Biochemist: The target is a STAS domain-containing protein from Actinomycetes.

Target sequence: MSHSSSPQSQSQSQHQPVVRPEDVLPEGIDSTAINGLTVRKGSVAAFVANALRLDDLTEGTPEHADVVTQMRELAPVLRTIGLLDVFLPRSPAVERILAEAA

Starting minibinder: MSEEERERYRRKLRRFIERLRIVARALIAERGGPPGDSSDPAVLAFVIDTAYAALNSDAFPIPDEYRAIMMDYLERYRRANAQ

Structure prediction before any mutation:
């Protein structure tokens, strides 16, 4: 309701679909390298948030592309911790992104 | 679900938790702190937060029986490592 009446200027882009690990964790040093891969504390939470947003975005739009790019950046982390050993991917899109060669 | 299937899943969980602990210890080392172990509050927090980020979302579903096993495992892990 109130959002539909507001102008969608670029100054309001903070709630755009891309979620980074630092957006979901408050502070501190949040990254490290494991086997040459940068790992961030909020990587799983960020991937989750992006994966859920992806279903609401239209393929071919810039927003969809940005979310996919962020998920691809996070995917090696999820593969390194072995998330899919104990969980299933929500959709073929999520499965595809996680299965892509690094 | 058979007892064998439950035990296999528990082994997968143990391995998954071990990987999370390795990542958590690496993050602690980046802060310049001592090497963490399973009782380190920072290690515990990372393991719990990461597992629940997936567990509490529809992005990574699991069958209900496996969910119950994971929640029980994580609660036992939390109790065993809480200070």
């Amino acid at each position: 309701m109130s959002h539909s009446s507001s102008p969608q200027s670029q100054s309001q882009s903070q709630h755009q679909p891309v979620v980074r690990p630092e957006d979901v964790l408050p502070e501190g040093i949040d990254s490290t390298a494991i086997n040459g891969l940068t790992v961030r504390k909020g990587s799983v939470a960020a991937f989750v948030a992006n994966a859920l947003r992806l279903d609401d975005l239209t393929e071919g739009t810039p927003e969809h592309a940005d979310v996919v790019t962020q998920m691809r950046e996070l995917a090696p982390v999820l593969r390194t911790i072995g998330l899919l050993d104990v969980f299933l991917p929500r959709s073929p899109a999520v499965e595809r992104i996680l299965a892509e060669a690094a | 679900m058979s007892e064998e299937e439950r035990e296999r899943y528990r082994r997968k969980l143990r391995r998954f938790i071990e990987r999370l602990r390795i990542v958590a210890r690496a993050l602690i080392a980046e802060r310049g702190g001592p090497p963490g172990d399973s009782s380190d509050p920072a290690v515990l927090a990372f393991v719990i937060d990461t597992a629940y980020a997936a567990l509490n979302s529809d992005a990574f579903p699991i069958p209900d029986e496996y969910r119950a096993i994971m929640m029980d495992y994580l609660e036992r892990y939390r109790r065993a490592n809480a200070q």

The structures and outcomes we discuss are computed predictions, plausible but untested by experiment.

In the first trial, is the binder with K12F and L55I predicted to improve on the starting sequence?

Structural biologist: No, it is a large step backward. Binder Lys12, in the first helix, only grazes target Asp85 and Val86, while Leu55, in the second, rests on target Phe87. The variant has no reliable pose, so neither replacement can be singled out.

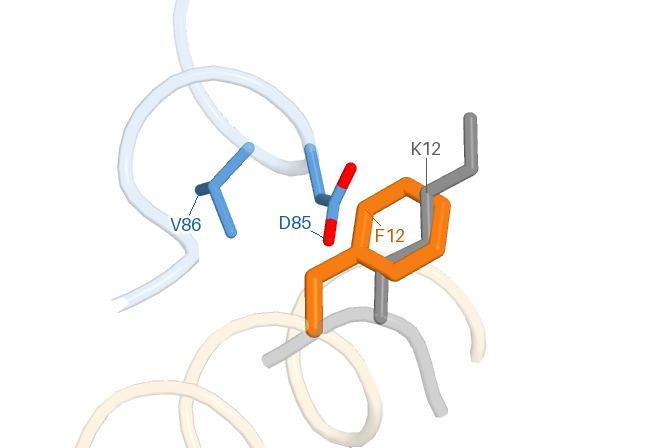
K12F beside target Asp85 and Val86, with the old side chain gray, the new one orange and target residues blue. The close-ups each come from a single predicted structure, whose polar contacts are dashed; the description keeps to bonds found in a majority of the models.

Biochemist: Would Y9F, K12N, R19K and P61D tighten or loosen the predicted grip?

Structural biologist: Tighten it, and this becomes the parent sequence. In the binder's loop, Asp61 keeps proline's backbone hydrogen bond to target Leu88 and adds a salt bridge to target Arg90. Binder Asn12 now touches target Asp85, although Lys19 loses arginine's salt bridge there. Binder Phe9 stays against target Val86 without tyrosine's hydrogen bond. The new charge pair may help, but the credit is shared.

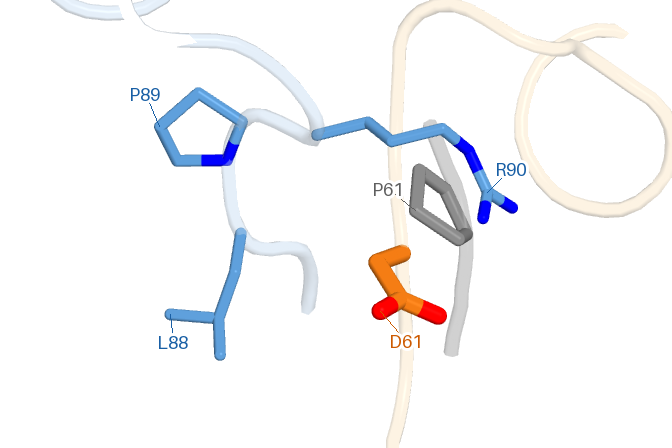
P61D with target Leu88, Pro89 and Arg90.

Biochemist: Does predicted binding rise after N12V, K19R and F60W?

Structural biologist: No, it falls sharply. Binder Val12 still touches target Asp85, and Arg19 restores the salt bridge to it. The loop's Phe60 sits in a hydrophobic pocket of target Phe47, Val48, Leu78, Leu83 and Phe87, and tryptophan reaches further, to Leu84 and Leu98. The added contacts don't explain the loss, though the larger ring may strain the fit.

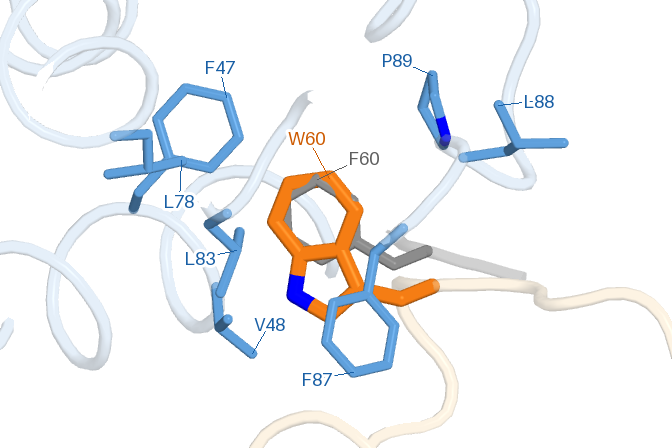
F60W among target Phe47, Val48, Leu78, Leu83 and Phe87.

Biochemist: Is the target expected to be bound better with F16N, E30K, D58E and F60W?

Structural biologist: No, far worse, and the model cannot place the binder confidently. In the parent sequence, Phe16 covers target Ile81, Gly82, Leu83 and Val86, a greasy patch probably ill suited to asparagine. Binder Glu30 lies against target Thr32, and Asp58 hydrogen-bonds through its backbone to target Arg90. With the pocket residue also changed, the cause is unclear.

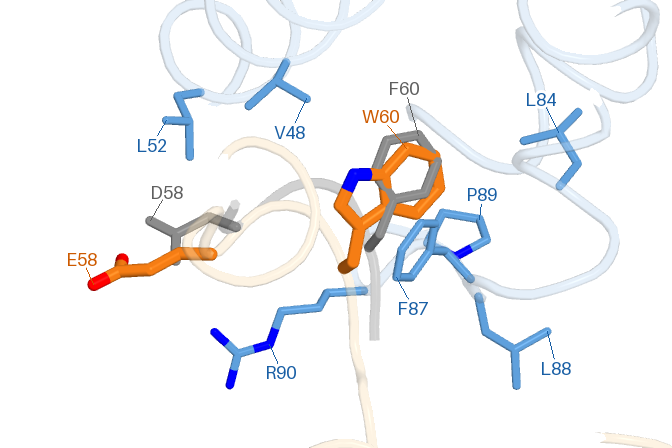
F60W and D58E near target Val48, Phe87 and Arg90.

Biochemist: Is modelled binding lost with L20D and T50V?

Structural biologist: Yes, it declines. Binder Leu20 leans on target Ile81, which aspartate hardly reaches. Binder position 50, in the second helix, swaps its contact with target Val44 for Ile81. Putting a charge beside that nonpolar side chain is a plausible cost.

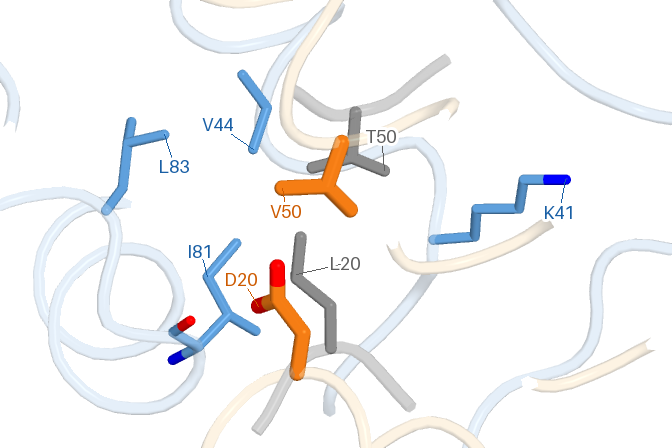
T50V and L20D near target Val44, Ile81 and Leu83.

Biochemist: Predicted gain, loss or no change from F16M and K19M?

Structural biologist: Gain, and both are carried forward. Binder Met16 gives up target Ile81 but reaches Phe87, keeping Gly82, Leu83 and Val86. Binder Met19 lies against Ile81 as lysine does, without the charge. Flexible, nonpolar side chains seem to suit this patch.

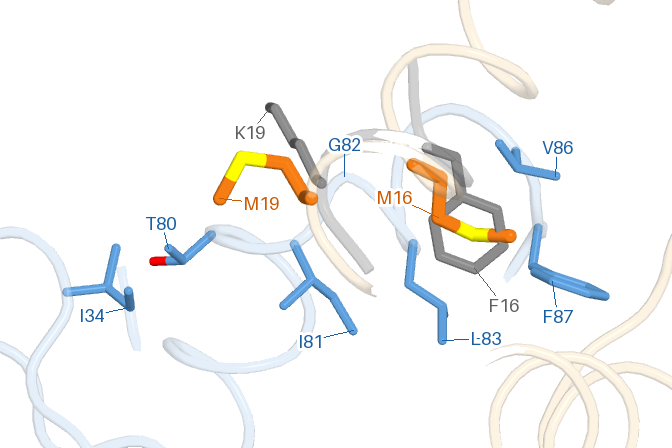
F16M and K19M with target Ile81, Gly82, Leu83, Val86 and Phe87.

Biochemist: Are M16L, A26R and F60Y predicted to improve on the parent sequence?

Structural biologist: No, they are a big step backward, with no dependable pose. Leucine keeps binder position 16 hydrophobic, but arginine brings bulk and charge where Ala26 meets target Thr32, and tyrosine adds a hydroxyl to the ring that fills the nonpolar pocket. Either could be costly.

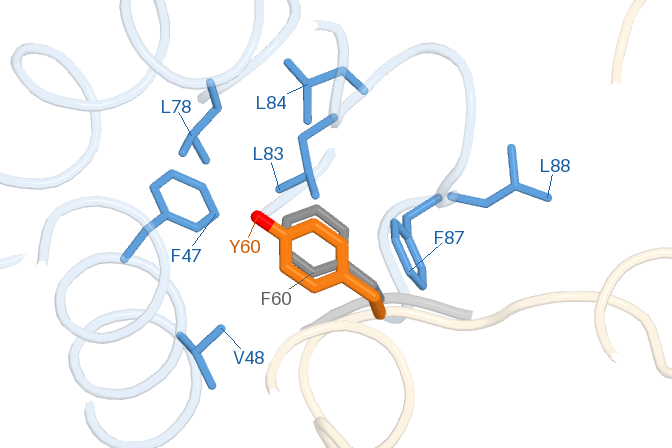
F60Y with target Phe47, Val48, Leu78, Leu83 and Phe87.

Biochemist: Would M16L, V23I, L27M and D61E tighten or loosen the modelled grip?

Structural biologist: Neither, likely, so the parent sequence stays. Binder Leu16 trades target Gly82 and Phe87 for Ile81, and Ile23 adds Ile81 to its contacts with target Ile34 and Val39. Binder Met27 extends to target Val39 and Arg40, while Glu61 keeps the Arg90 salt bridge. These conservative replacements appear tolerable together, making M16L a less likely cause of the previous loss.

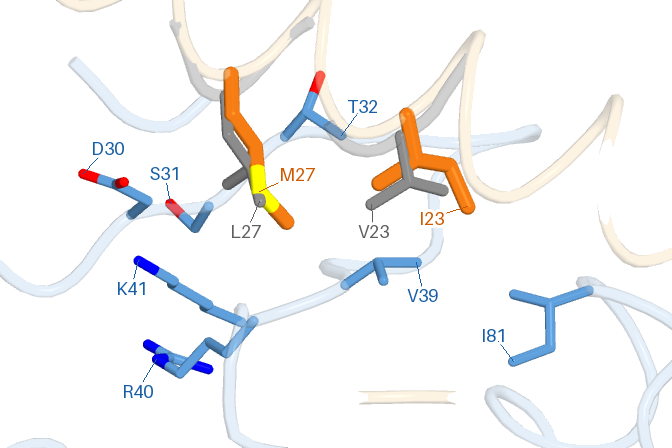
L27M and V23I with target Thr32, Val39, Arg40, Lys41 and Ile81.

Biochemist: Does computed binding rise after L27I and F60Y?

Structural biologist: No, it falls steeply. Binder Ile27 keeps target Asp30, Ser31 and Thr32 but loses Lys41. Binder Tyr60 gains a backbone hydrogen bond to target Arg90 yet loses Leu78 in the pocket. Burying a hydroxyl there may be the penalty, though this trial doesn't isolate it.

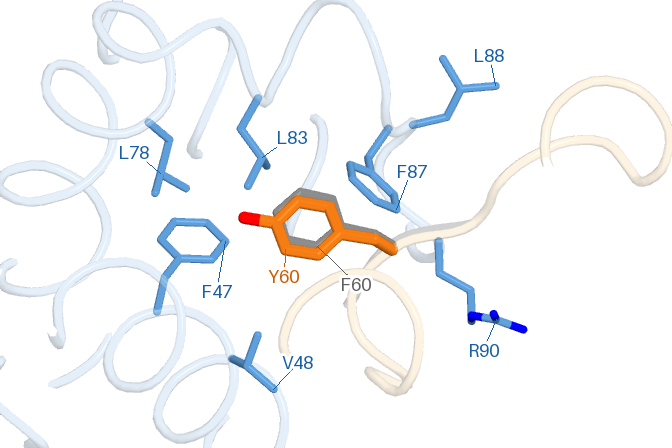
F60Y with target Phe47, Leu78, Phe87 and Arg90.

Biochemist: Is the binder predicted to bind better with L13P, A26F and F60K?

Structural biologist: No, much worse, and its placement is uncertain. Binder Leu13 only brushes target Val86, but proline could disrupt the first helix. Phenylalanine at binder position 26 may crowd target Thr32, and Lys60 would bring a charge to the hydrophobic pocket.

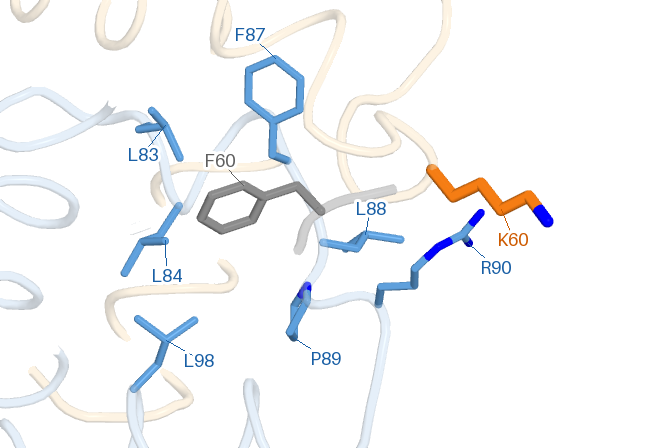
F60K, laid onto the earlier design's pose, near target Leu83, Leu84, Phe87 and Leu98.

Biochemist: Is predicted binding lost with F9R, M19A and R31E?

Structural biologist: Yes, it declines heavily. Binder Arg9 loses phenylalanine's contact with target Val86, and Ala19 offers target Ile81 much less surface. Binder Glu31 gives up arginine's salt bridge to target Asp30 and finds no steady partner. Escaping repulsion from target Lys41 apparently doesn't compensate.

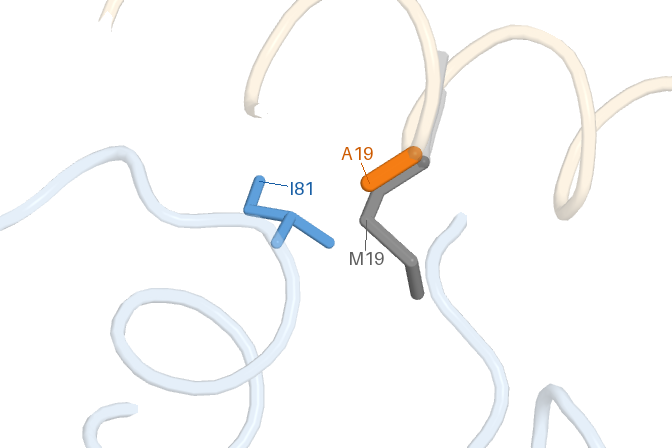
M19A beside target Ile81, with the old binder laid onto the new pose.

Biochemist: Gain, loss or no change in the model from M19S and L27N?

Structural biologist: Loss. Binder Ser19 still touches target Ile81, but Asn27 loses leucine's contacts with target Asp30, Ser31, Thr32 and Lys41, merely skimming Val39. Both replacements are polar, so reduced hydrophobic packing along the first helix is a reasonable explanation.

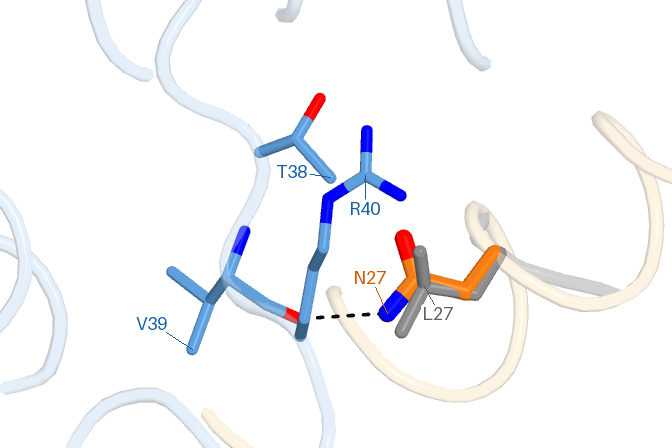
L27N near target Thr38, Val39 and Arg40, with the old binder laid onto the new pose.

Biochemist: Is the variant with F9W, R31F and D58K a predicted improvement?

Structural biologist: No, a major step backward, without a trustworthy pose. Binder Trp9 puts a larger ring where phenylalanine meets target Val86, Phe31 cannot form the salt bridge with target Asp30, and Lys58 brings positive charge near target Arg90. Any could contribute.

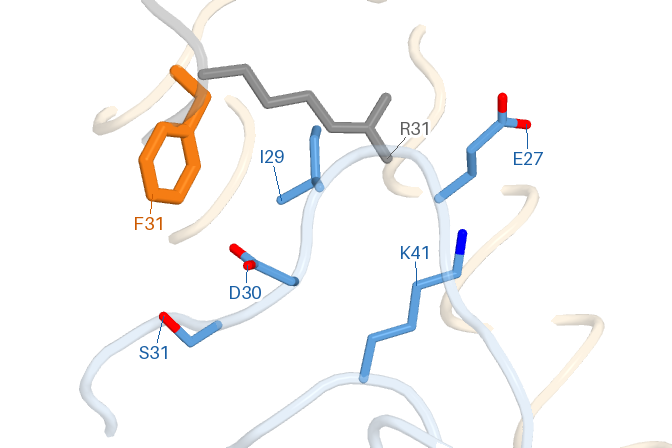
R31F near target Ile29, Asp30, Ser31 and Lys41.

Biochemist: Would L20R and E30Q be expected to tighten or loosen the grip?

Structural biologist: Loosen it greatly. Binder Arg20 still contacts target Ile81, and Gln30 adds hydrogen bonds to target Thr32 and the Ser31 backbone, so the contacts don't account for it. As with L20D, a charge replacing the binder's leucine may be the problem.

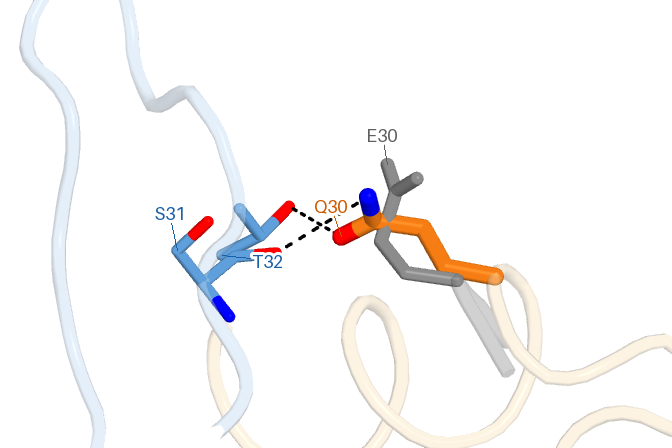
E30Q with target Ser31 and Thr32.

Biochemist: Does modelled binding rise after M16N and D61E?

Structural biologist: No, it falls a long way, and no clear pose emerges. Binder Glu61 preserves the Arg90 salt bridge in an earlier, tolerated variant, so suspicion falls on Asn16. A short, polar side chain probably cannot replace methionine against target Leu83, Val86 and Phe87.

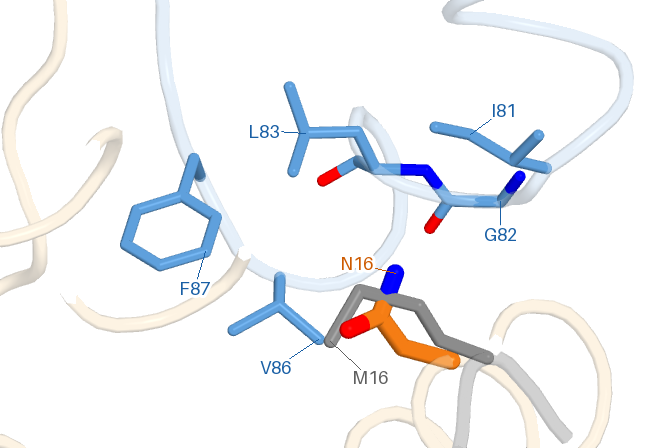
M16N near target Ile81, Gly82, Leu83, Val86 and Phe87.

Biochemist: Is the target predicted to be bound better with L27I, A51H and A59V?

Structural biologist: Yes, better, and this is the new parent sequence. In the binder's loop, Val59 keeps alanine's backbone hydrogen bond to target Arg90 and adds packing against target Val48, Ala51 and Leu52. That looks the likeliest benefit, since binder Ile27 retains leucine's contacts and His51, like alanine, scarcely meets target Phe87. Tolerance of L27I here also points toward F60Y in their earlier pairing.

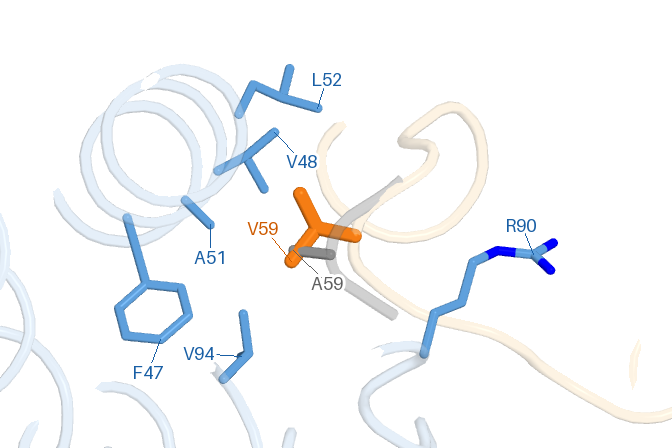
A59V with target Val48, Ala51, Leu52 and Arg90.

Biochemist: Is computed binding lost with F9L, I27M, A54I and L55F?

Structural biologist: Yes, it declines. Binder Met27 adds target Val39 and Arg40, Ile54 adds target Val44 and Leu83, and Phe55 stays on target Phe87. However, binder Leu9 nearly loses target Val86, and Phe60 loses target Val48 and Leu78. Extra bulk in the second helix may unseat the loop.

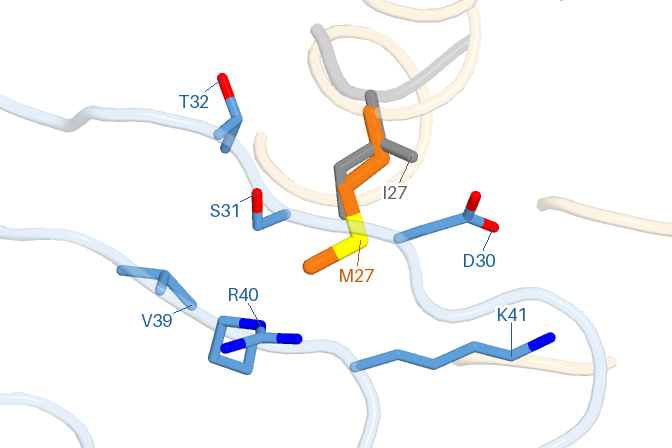
I27M with target Asp30, Ser31, Thr32, Val39, Arg40 and Lys41.

Biochemist: Which design is best overall?

Structural biologist: The one carrying Y9F, K12N, F16M, R19M, L27I, A51H, A59V and P61D. It is predicted to bind far better than the start, with a confidently modelled interface.

Its sequence: MSEEERERFRRNLRRMIEMLRIVARAIIAERGGPPGDSSDPAVLAFVIDTHYAALNSDVFDIPDEYRAIMMDYLERYRRANAQ

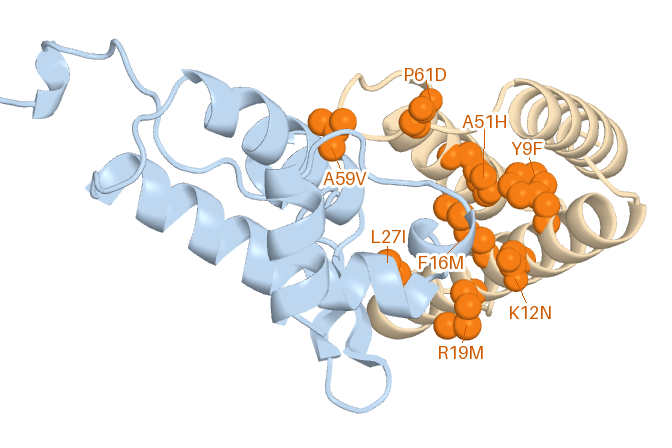
The final complex, with the target pale blue, the binder pale orange and side chains that differ from the start as orange spheres.

Biochemist: What does this target want from a binder?

Structural biologist: The predictions favor a loop with Phe60 in the hydrophobic pocket, Val59 against target Val48 and Leu52, and an acidic residue at 61 paired with target Arg90, all supported by backbone hydrogen bonds. On the binder's first helix they favor Phe9 against target Val86, and nonpolar side chains at 16, 19 and 20 over the patch from target Ile81 to Phe87. Further along, they favor aliphatic residues at binder positions 23 and 27 against the target's strands, and Arg31 opposite target Asp30.

They argue against replacing binder Phe60, putting polar residues at 16 or 27, placing a charge at 20, or shrinking 19, though each lesson rests on combined replacements. Extra contacts alone do not ensure better predicted binding.